# Side chains at a nanobody interface with IscA

The target was the Fe-S cluster assembly iron-binding protein IscA from Rhodothermus.

Target sequence: MKLRLTERDLRLRLEADDLEMLRQTGRVELATPFDAQTAFTCTLRIDAQTAVPVAHLDGSRLTVLLPTDEARQWLDSDQIGIEARQSAGPNRTLKLLIEKDIGCRHKPQARPSDATVEH

Starting nanobody, numbered sequentially along the chain: EVQLVESGGGVVQPGRSLRLSCAASGFTFSYSGMHWVRQAPGKGLEWIGNIYVYGSANYNPSLKSLVTISRDDSTNTLYLQMNSLRAEDTAIYYCARVAYGLETKRYWLDYWGKGTLVTVSS

Predicted starting complex, target first:
Amino acid sequence: MKLRLTERDLRLRLEADDLEMLRQTGRVELATPFDAQTAFTCTLRIDAQTAVPVAHLDGSRLTVLLPTDEARQWLDSDQIGIEARQSAGPNRTLKLLIEKDIGCRHKPQARPSDATVEH
Amino acid sequence: EVQLVESGGGVVQPGRSLRLSCAASGFTFSYSGMHWVRQAPGKGLEWIGNIYVYGSANYNPSLKSLVTISRDDSTNTLYLQMNSLRAEDTAIYYCARVAYGLETKRYWLDYWGKGTLVTVSS
Repeated sequence: MKLRLTERDLRLRLEADDLEMLRQTGRVELATPFDAQTAFTCTLRIDAQTAVPVAHLDGSRLTVLLPTDEARQWLDSDQIGIEARQSAGPNRTLKLLIEKDIGCRHKPQARPSDATVEH
Repeated sequence: EVQLVESGGGVVQPGRSLRLSCAASGFTFSYSGMHWVRQAPGKGLEWIGNIYVYGSANYNPSLKSLVTISRDDSTNTLYLQMNSLRAEDTAIYYCARVAYGLETKRYWLDYWGKGTLVTVSS
């Protein structure tokens, strides 16, 4: 999973293996270690309680929540991405973009070598 | 402790329907994709299908018209509905939980139930 942050935008790009992780477990995580004790993390998670896509920052932990029904519609279709907006303070808006990365990669990740049966 | 317990197996006549249940405990069921797999006597494992955390299911093309997978996250229960049962559907039926290796970027089935035997006999 790739993250881009600007003053006004939060963009997540998911490759085929990230999308499969999201489908199978309901989440996908990026972690960047800074030293032995600290890391920045970004978690994209499907959430049954949120009404809209939303991002929360708690220290070094960024969490992006997707509503279950919106995630299903996105993941089960050819829809490239989800776009949302949230307040980032007085007269400020953070744009959220959660997108499939369908560039030059046309083949899925190799099938699990230790899995029992492929689907 | 993660546990998966299949139930609803038994002896059934050809052409009948049967619903199997898989009771899950020891983990957050709503955060996991789930699979059904079967093993006929003397055969390898055969994938039946899966269900995603958001409720959409995929099936083995050879079984697609005969099976339906559903989940009830409020009761931590996975279901397999089987219709028009045939003698070749005689097998041990397993439910299994999806795990993901962040470092390997692979998924696999990490916890399996003990299975429930379905015997289709005329």

All structures and binding effects described here were computed, so however reasonable they seem, none is a measurement.

## CDR1 and CDR3 along the target helix bearing Gln24

The first trial, p.Tyr100Ile in CDR3, left predicted binding unchanged, and the starting nanobody remained the parent sequence. Tyrosine had rested against target Met21 and Thr25; isoleucine kept both and reached Gln24. The pose shifted, bringing binder Trp47 against target Ala110 and Pro112 and binder Lys105 into a salt bridge with target Asp18, without net benefit.

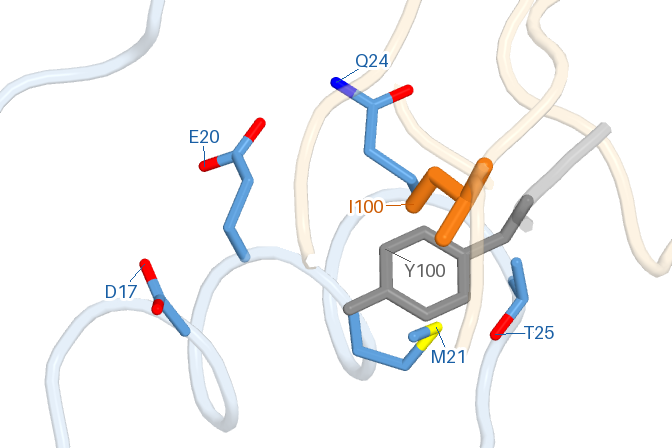
The p.Tyr100Ile site near target Met21, Gln24 and Thr25, with the old side chain gray, the new one orange and target residues blue. Here and below, any dashes link polar atoms that lie close in one sampled model; the text follows the consensus of the predictions, so the two can differ.

In CDR1, p.Ser32Leu also made no appreciable difference to predicted binding and was set aside. Serine had grazed target Gln24 and Thr25, and leucine grazed only Gln24. In the shifted pose, binder Trp47 met target Pro112, while binder Tyr31 and His35 lost their respective hydrogen bonds to target Arg45 and Gln24.

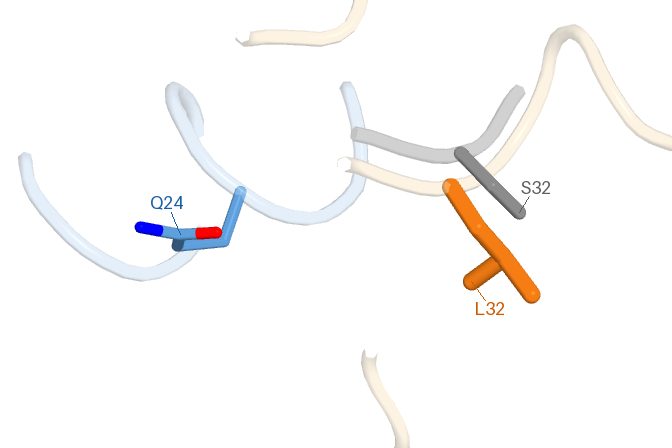
The p.Ser32Leu substitution beside target Gln24.

Predicted binding was again unchanged with p.Lys105Arg, which was not kept. Lysine had no stable partner in the parent sequence, whereas arginine formed a salt bridge with target Asp18. Losing the hydrogen bond between binder Tyr31 and target Arg45 may have offset that gain.

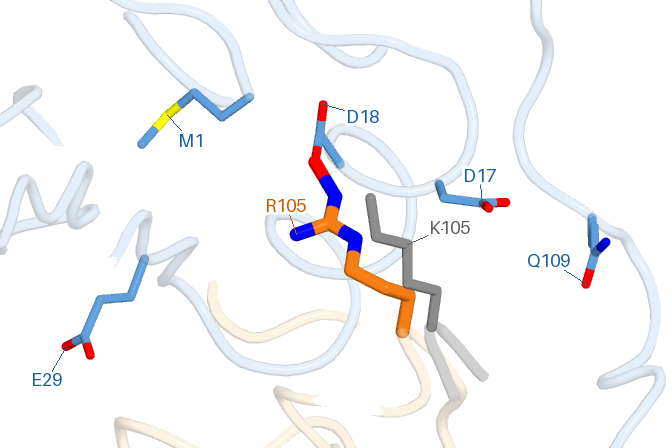
The p.Lys105Arg substitution with target Asp17, Asp18 and Glu29.

The p.Gly33Leu variant was expected to be a far weaker binder and was rejected. Glycine had shared a backbone-to-backbone hydrogen bond with target Gln24, and the variant could not be placed reliably on the target. Such a close main-chain approach probably left no room for a bulky side chain.

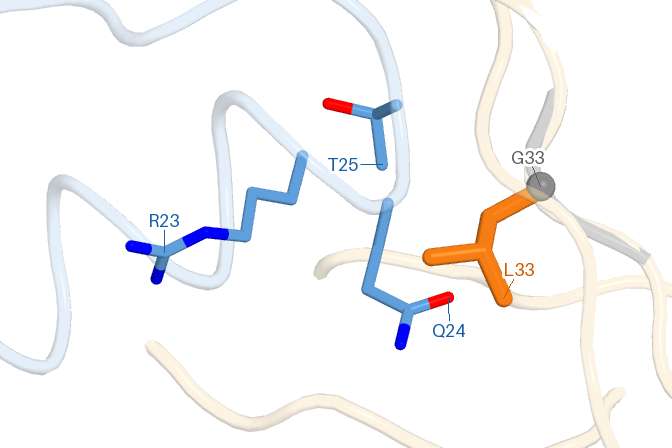
The p.Gly33Leu variant laid onto the earlier pose, beside target Arg23, Gln24 and Thr25.

With p.Tyr100Gly, predicted binding improved, and the variant became the parent sequence. Glycine only brushed target Met21 and Thr25, where the ring had rested, and the pose shifted as binder Lys105 paired with target Asp18. That salt bridge had also appeared with isoleucine, so reduced bulk or greater backbone freedom may have mattered more.

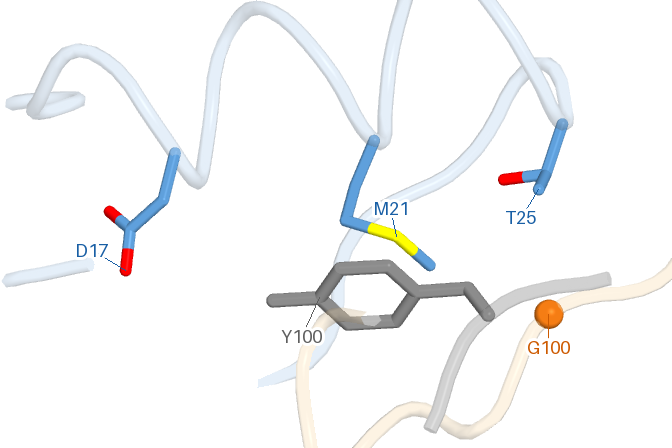
The p.Tyr100Gly substitution near target Asp17, Met21 and Thr25.

The charge reversal p.Lys105Asp reduced predicted binding and was dropped. Lysine had by now bridged to target Asp17 and Asp18 and lain against Met21; aspartate retained only a glancing contact with Met21. An acid was presumably ill suited to this acidic patch, despite a new backbone hydrogen bond from binder Gly100 to target Arg27.

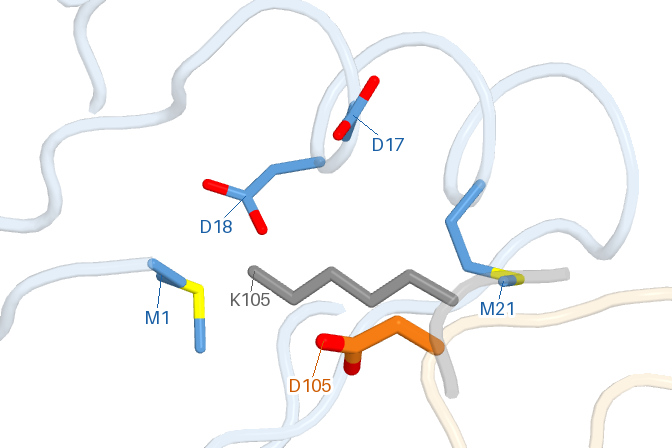
The p.Lys105Asp substitution with target Asp17, Asp18 and Met21.

## CDR2 near target Arg72 and CDR3 near target Met21

In CDR2, p.Tyr54Glu lowered predicted binding, so the parent sequence stood. Tyrosine had nestled among target Arg23, Ile46, Arg72 and Leu75, hydrogen bonding with Arg72 and Asp76. Glutamate gained a salt bridge to Arg23 but lost both bonds, and binder Ser56 lost its own to Asp76. Repulsion from that target acid may have outweighed new contacts made by binder Tyr31.

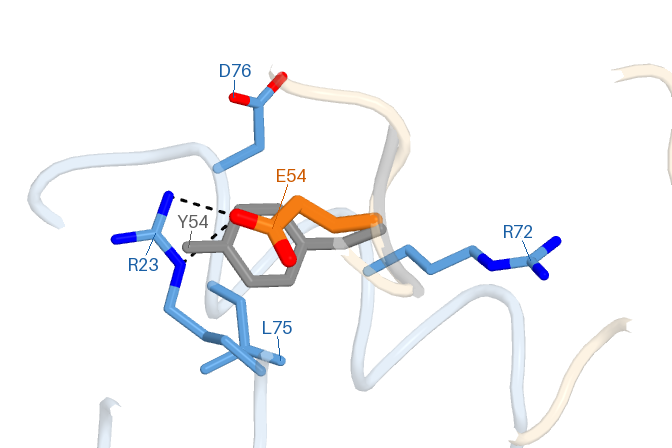
The p.Tyr54Glu site, with the old binder laid onto the new pose, among target Arg23, Arg72, Leu75 and Asp76.

The CDR3 substitution p.Gly101Asp was expected to give a stronger binder and was carried forward. Both residues merely skimmed target Met21, and binder Tyr54 lost its hydrogen bond to target Asp76. The contacts did not explain this result.

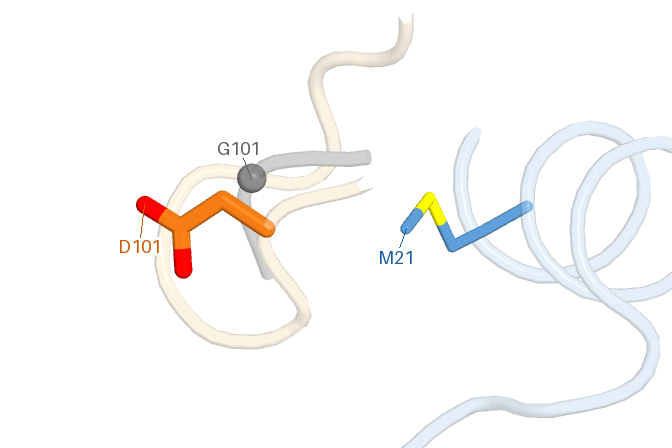
The p.Gly101Asp site near target Met21, with the old binder laid onto the new pose.

Next, p.Tyr107Leu improved predicted binding and joined the parent sequence. Leucine gave up tyrosine's hydrogen bond to target Glu20 but still lay against Glu20 and Gln24 and added Met21, a suitably nonpolar partner. The pose shifted: binder Val53 gained a main-chain hydrogen bond with target Arg23, and binder Tyr54 regained its bond to Asp76. These gains plausibly outweighed lost contacts with target Ile46 and Asp17.

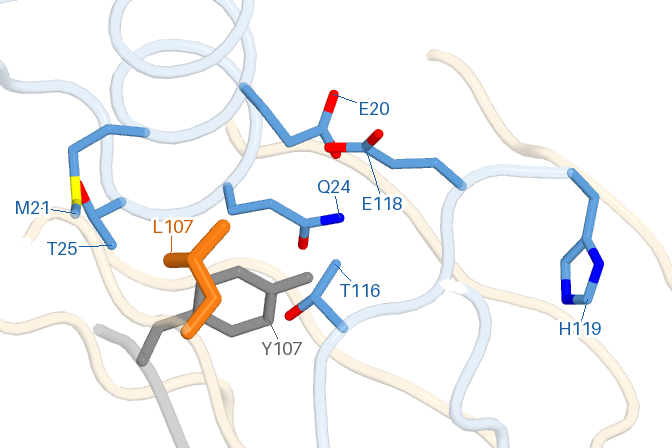
The p.Tyr107Leu substitution beside target Glu20, Met21 and Gln24.

A weaker binder was expected from p.Tyr54Thr, which was discarded. Tyrosine had spanned target Arg23, Arg72, Leu75 and Asp76, whereas threonine touched only Arg72 and kept neither hydrogen bond. It was probably too short to cover this surface.

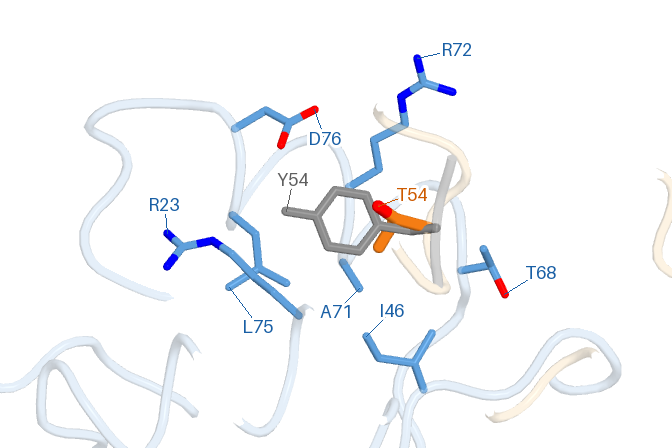
The p.Tyr54Thr substitution among target Arg23, Arg72, Leu75 and Asp76.

## Around target Thr25 and Gly26

The p.Tyr31Arg trial left predicted binding about level, and the parent sequence stayed. Tyrosine had made only marginal contact with target Gln24, Thr25, Gly26 and Arg45. Arginine placed a like charge near Arg45 without evident cost, perhaps because this position lay at the edge of the interface.

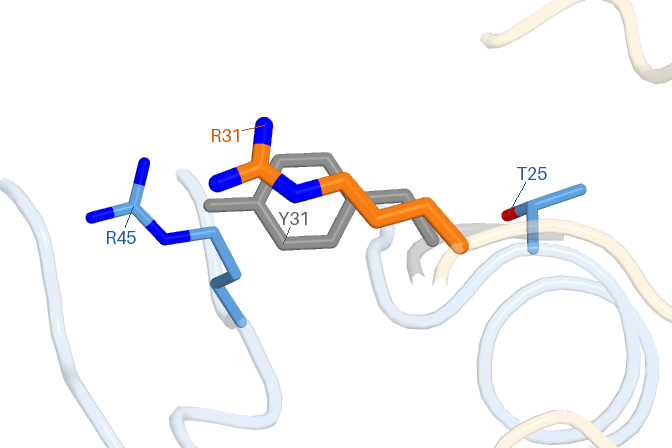
The p.Tyr31Arg substitution near target Thr25 and Arg45.

Together, p.Val53Ala and p.Leu102Pro greatly reduced predicted binding, and neither was retained. Valine had lain against target Thr25 and Gly26 and bonded to the Arg23 backbone; alanine scarcely reached Arg23. Leucine had covered target Met21, Arg27 and Glu29, while proline only grazed Met21 and Glu29 in the shifted pose. Lost packing or proline's constrained backbone could have contributed, but the substitutions' effects could not be separated.

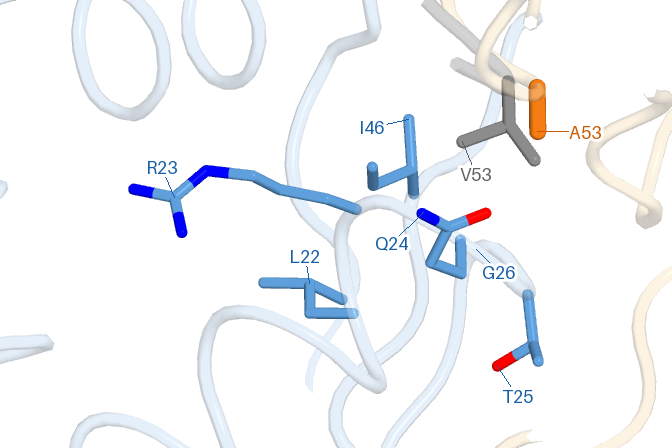
The p.Val53Ala substitution beside target Arg23, Thr25 and Gly26.

Another pair, p.Tyr31Gln and p.Ser32His, improved predicted binding, and both entered the parent sequence. Like the residues they replaced, they made only light contact around target Gln24, and the backbone hydrogen bond between binder Tyr54 and target Arg72 disappeared. The contacts offered no explanation, and neither substitution could be credited alone.

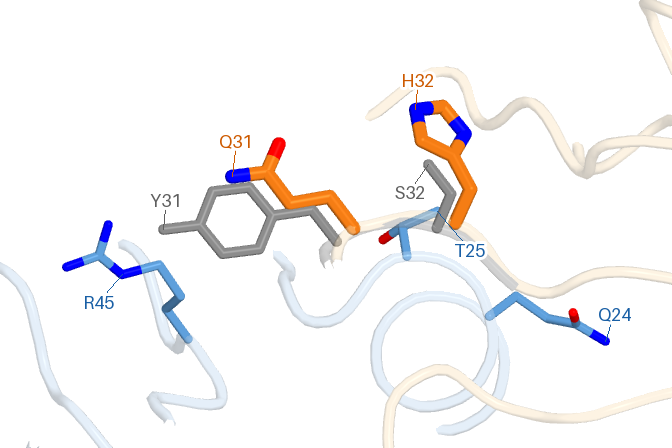
The p.Tyr31Gln and p.Ser32His substitutions near target Gln24, Thr25 and Arg45.

## The target helices bearing Asp76 and Gln24

Predicted binding fell sharply with p.Tyr54Trp, which was rejected. Tryptophan preserved tyrosine's contacts with target Arg23, Arg72 and Leu75 and its hydrogen bond to Asp76, and even reached Ile46, although binder Lys105 no longer lay snugly against target Asp18. The larger ring may have fitted awkwardly, but the contacts did not account for so large a drop.

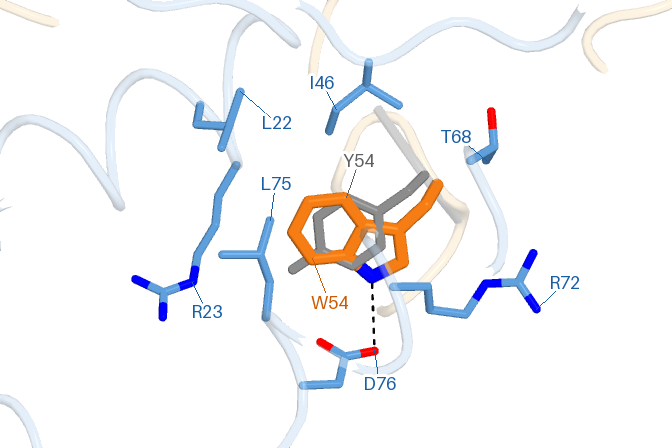
The p.Tyr54Trp substitution among target Arg23, Ile46, Arg72, Leu75 and Asp76.

The p.Ser56Glu variant was expected to be a weaker binder and was not adopted. Serine had hydrogen bonded to target Asp76; glutamate instead pressed a negative charge against it, and binder Tyr54 lost its bond to the same residue. Charge repulsion was the likely cause.

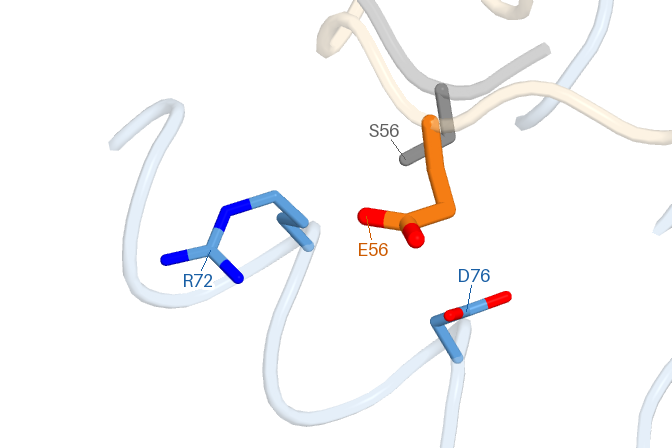
The p.Ser56Glu substitution beside target Arg72 and Asp76.

With p.Tyr52Gln, predicted binding was reduced, leaving the parent sequence in place. The ring had lain across target Arg23 and Gln24, but glutamine held only Arg23. A broad, flat side chain seemed better suited to this stretch of helix.

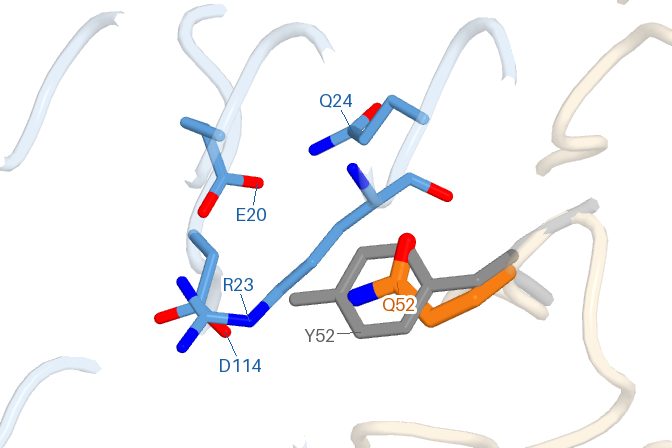
The p.Tyr52Gln substitution near target Glu20, Arg23 and Gln24.

The p.Leu107Met substitution also reduced predicted binding and was dropped. Methionine met the same target residues as leucine: Glu20, Met21 and Gln24. Elsewhere, as in the preceding trial, binder Tyr54 settled against target Asp76 and binder Lys105 lost packing against Asp18. The flexible methionine may have been costlier to hold in place than branched leucine.

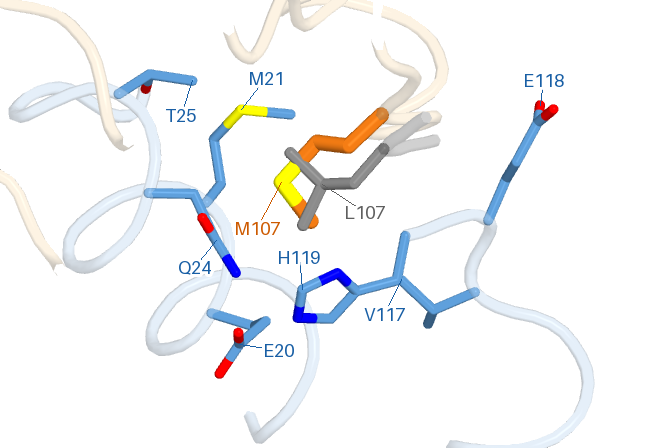
The p.Leu107Met substitution beside target Glu20, Met21 and Gln24.

## The whole interface

The best design of the series carried p.Tyr31Gln, p.Ser32His, p.Tyr100Gly, p.Gly101Asp and p.Tyr107Leu, and was expected to be a far stronger binder than the starting nanobody.

Its sequence: EVQLVESGGGVVQPGRSLRLSCAASGFTFSQHGMHWVRQAPGKGLEWIGNIYVYGSANYNPSLKSLVTISRDDSTNTLYLQMNSLRAEDTAIYYCARVAGDLETKRLWLDYWGKGTLVTVSS

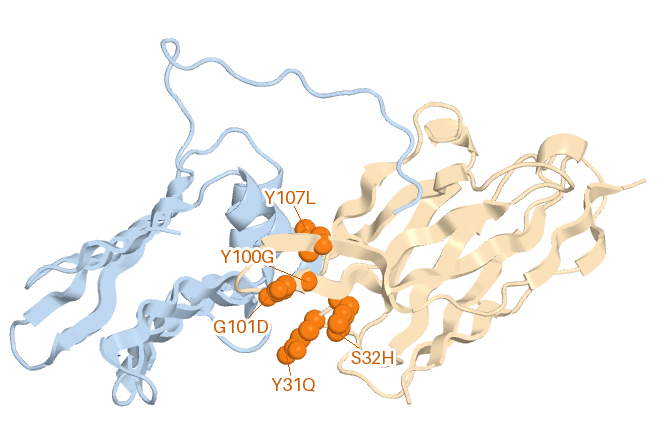
The whole final complex, with the target pale blue, the binder pale orange and side chains that differ from the start as orange spheres.

The predictions favored a binder that gripped the target from Asp17 to Glu29 while reaching the helix bearing Asp76. Binder Gly33 and Val53 supplied main-chain hydrogen bonds, and Tyr52, Val98, Leu102 and Leu107 covered the surface around target Met21 and Gln24. At binder position 54, tyrosine outperformed acidic, shorter and larger replacements, and at 107, leucine outperformed tyrosine and methionine. The models also preferred an aromatic ring at 52, a small hydrogen-bond donor at 56, glycine at 100 and a positive charge at 105. Binder Asp101 and the Gln31–His32 pair were favored for reasons that remained unclear.

The predictions argued against bulk at binder position 33, against combining Ala53 with Pro102, and against acids at 54, 56 or 105, where the binder faced the target's own aspartates.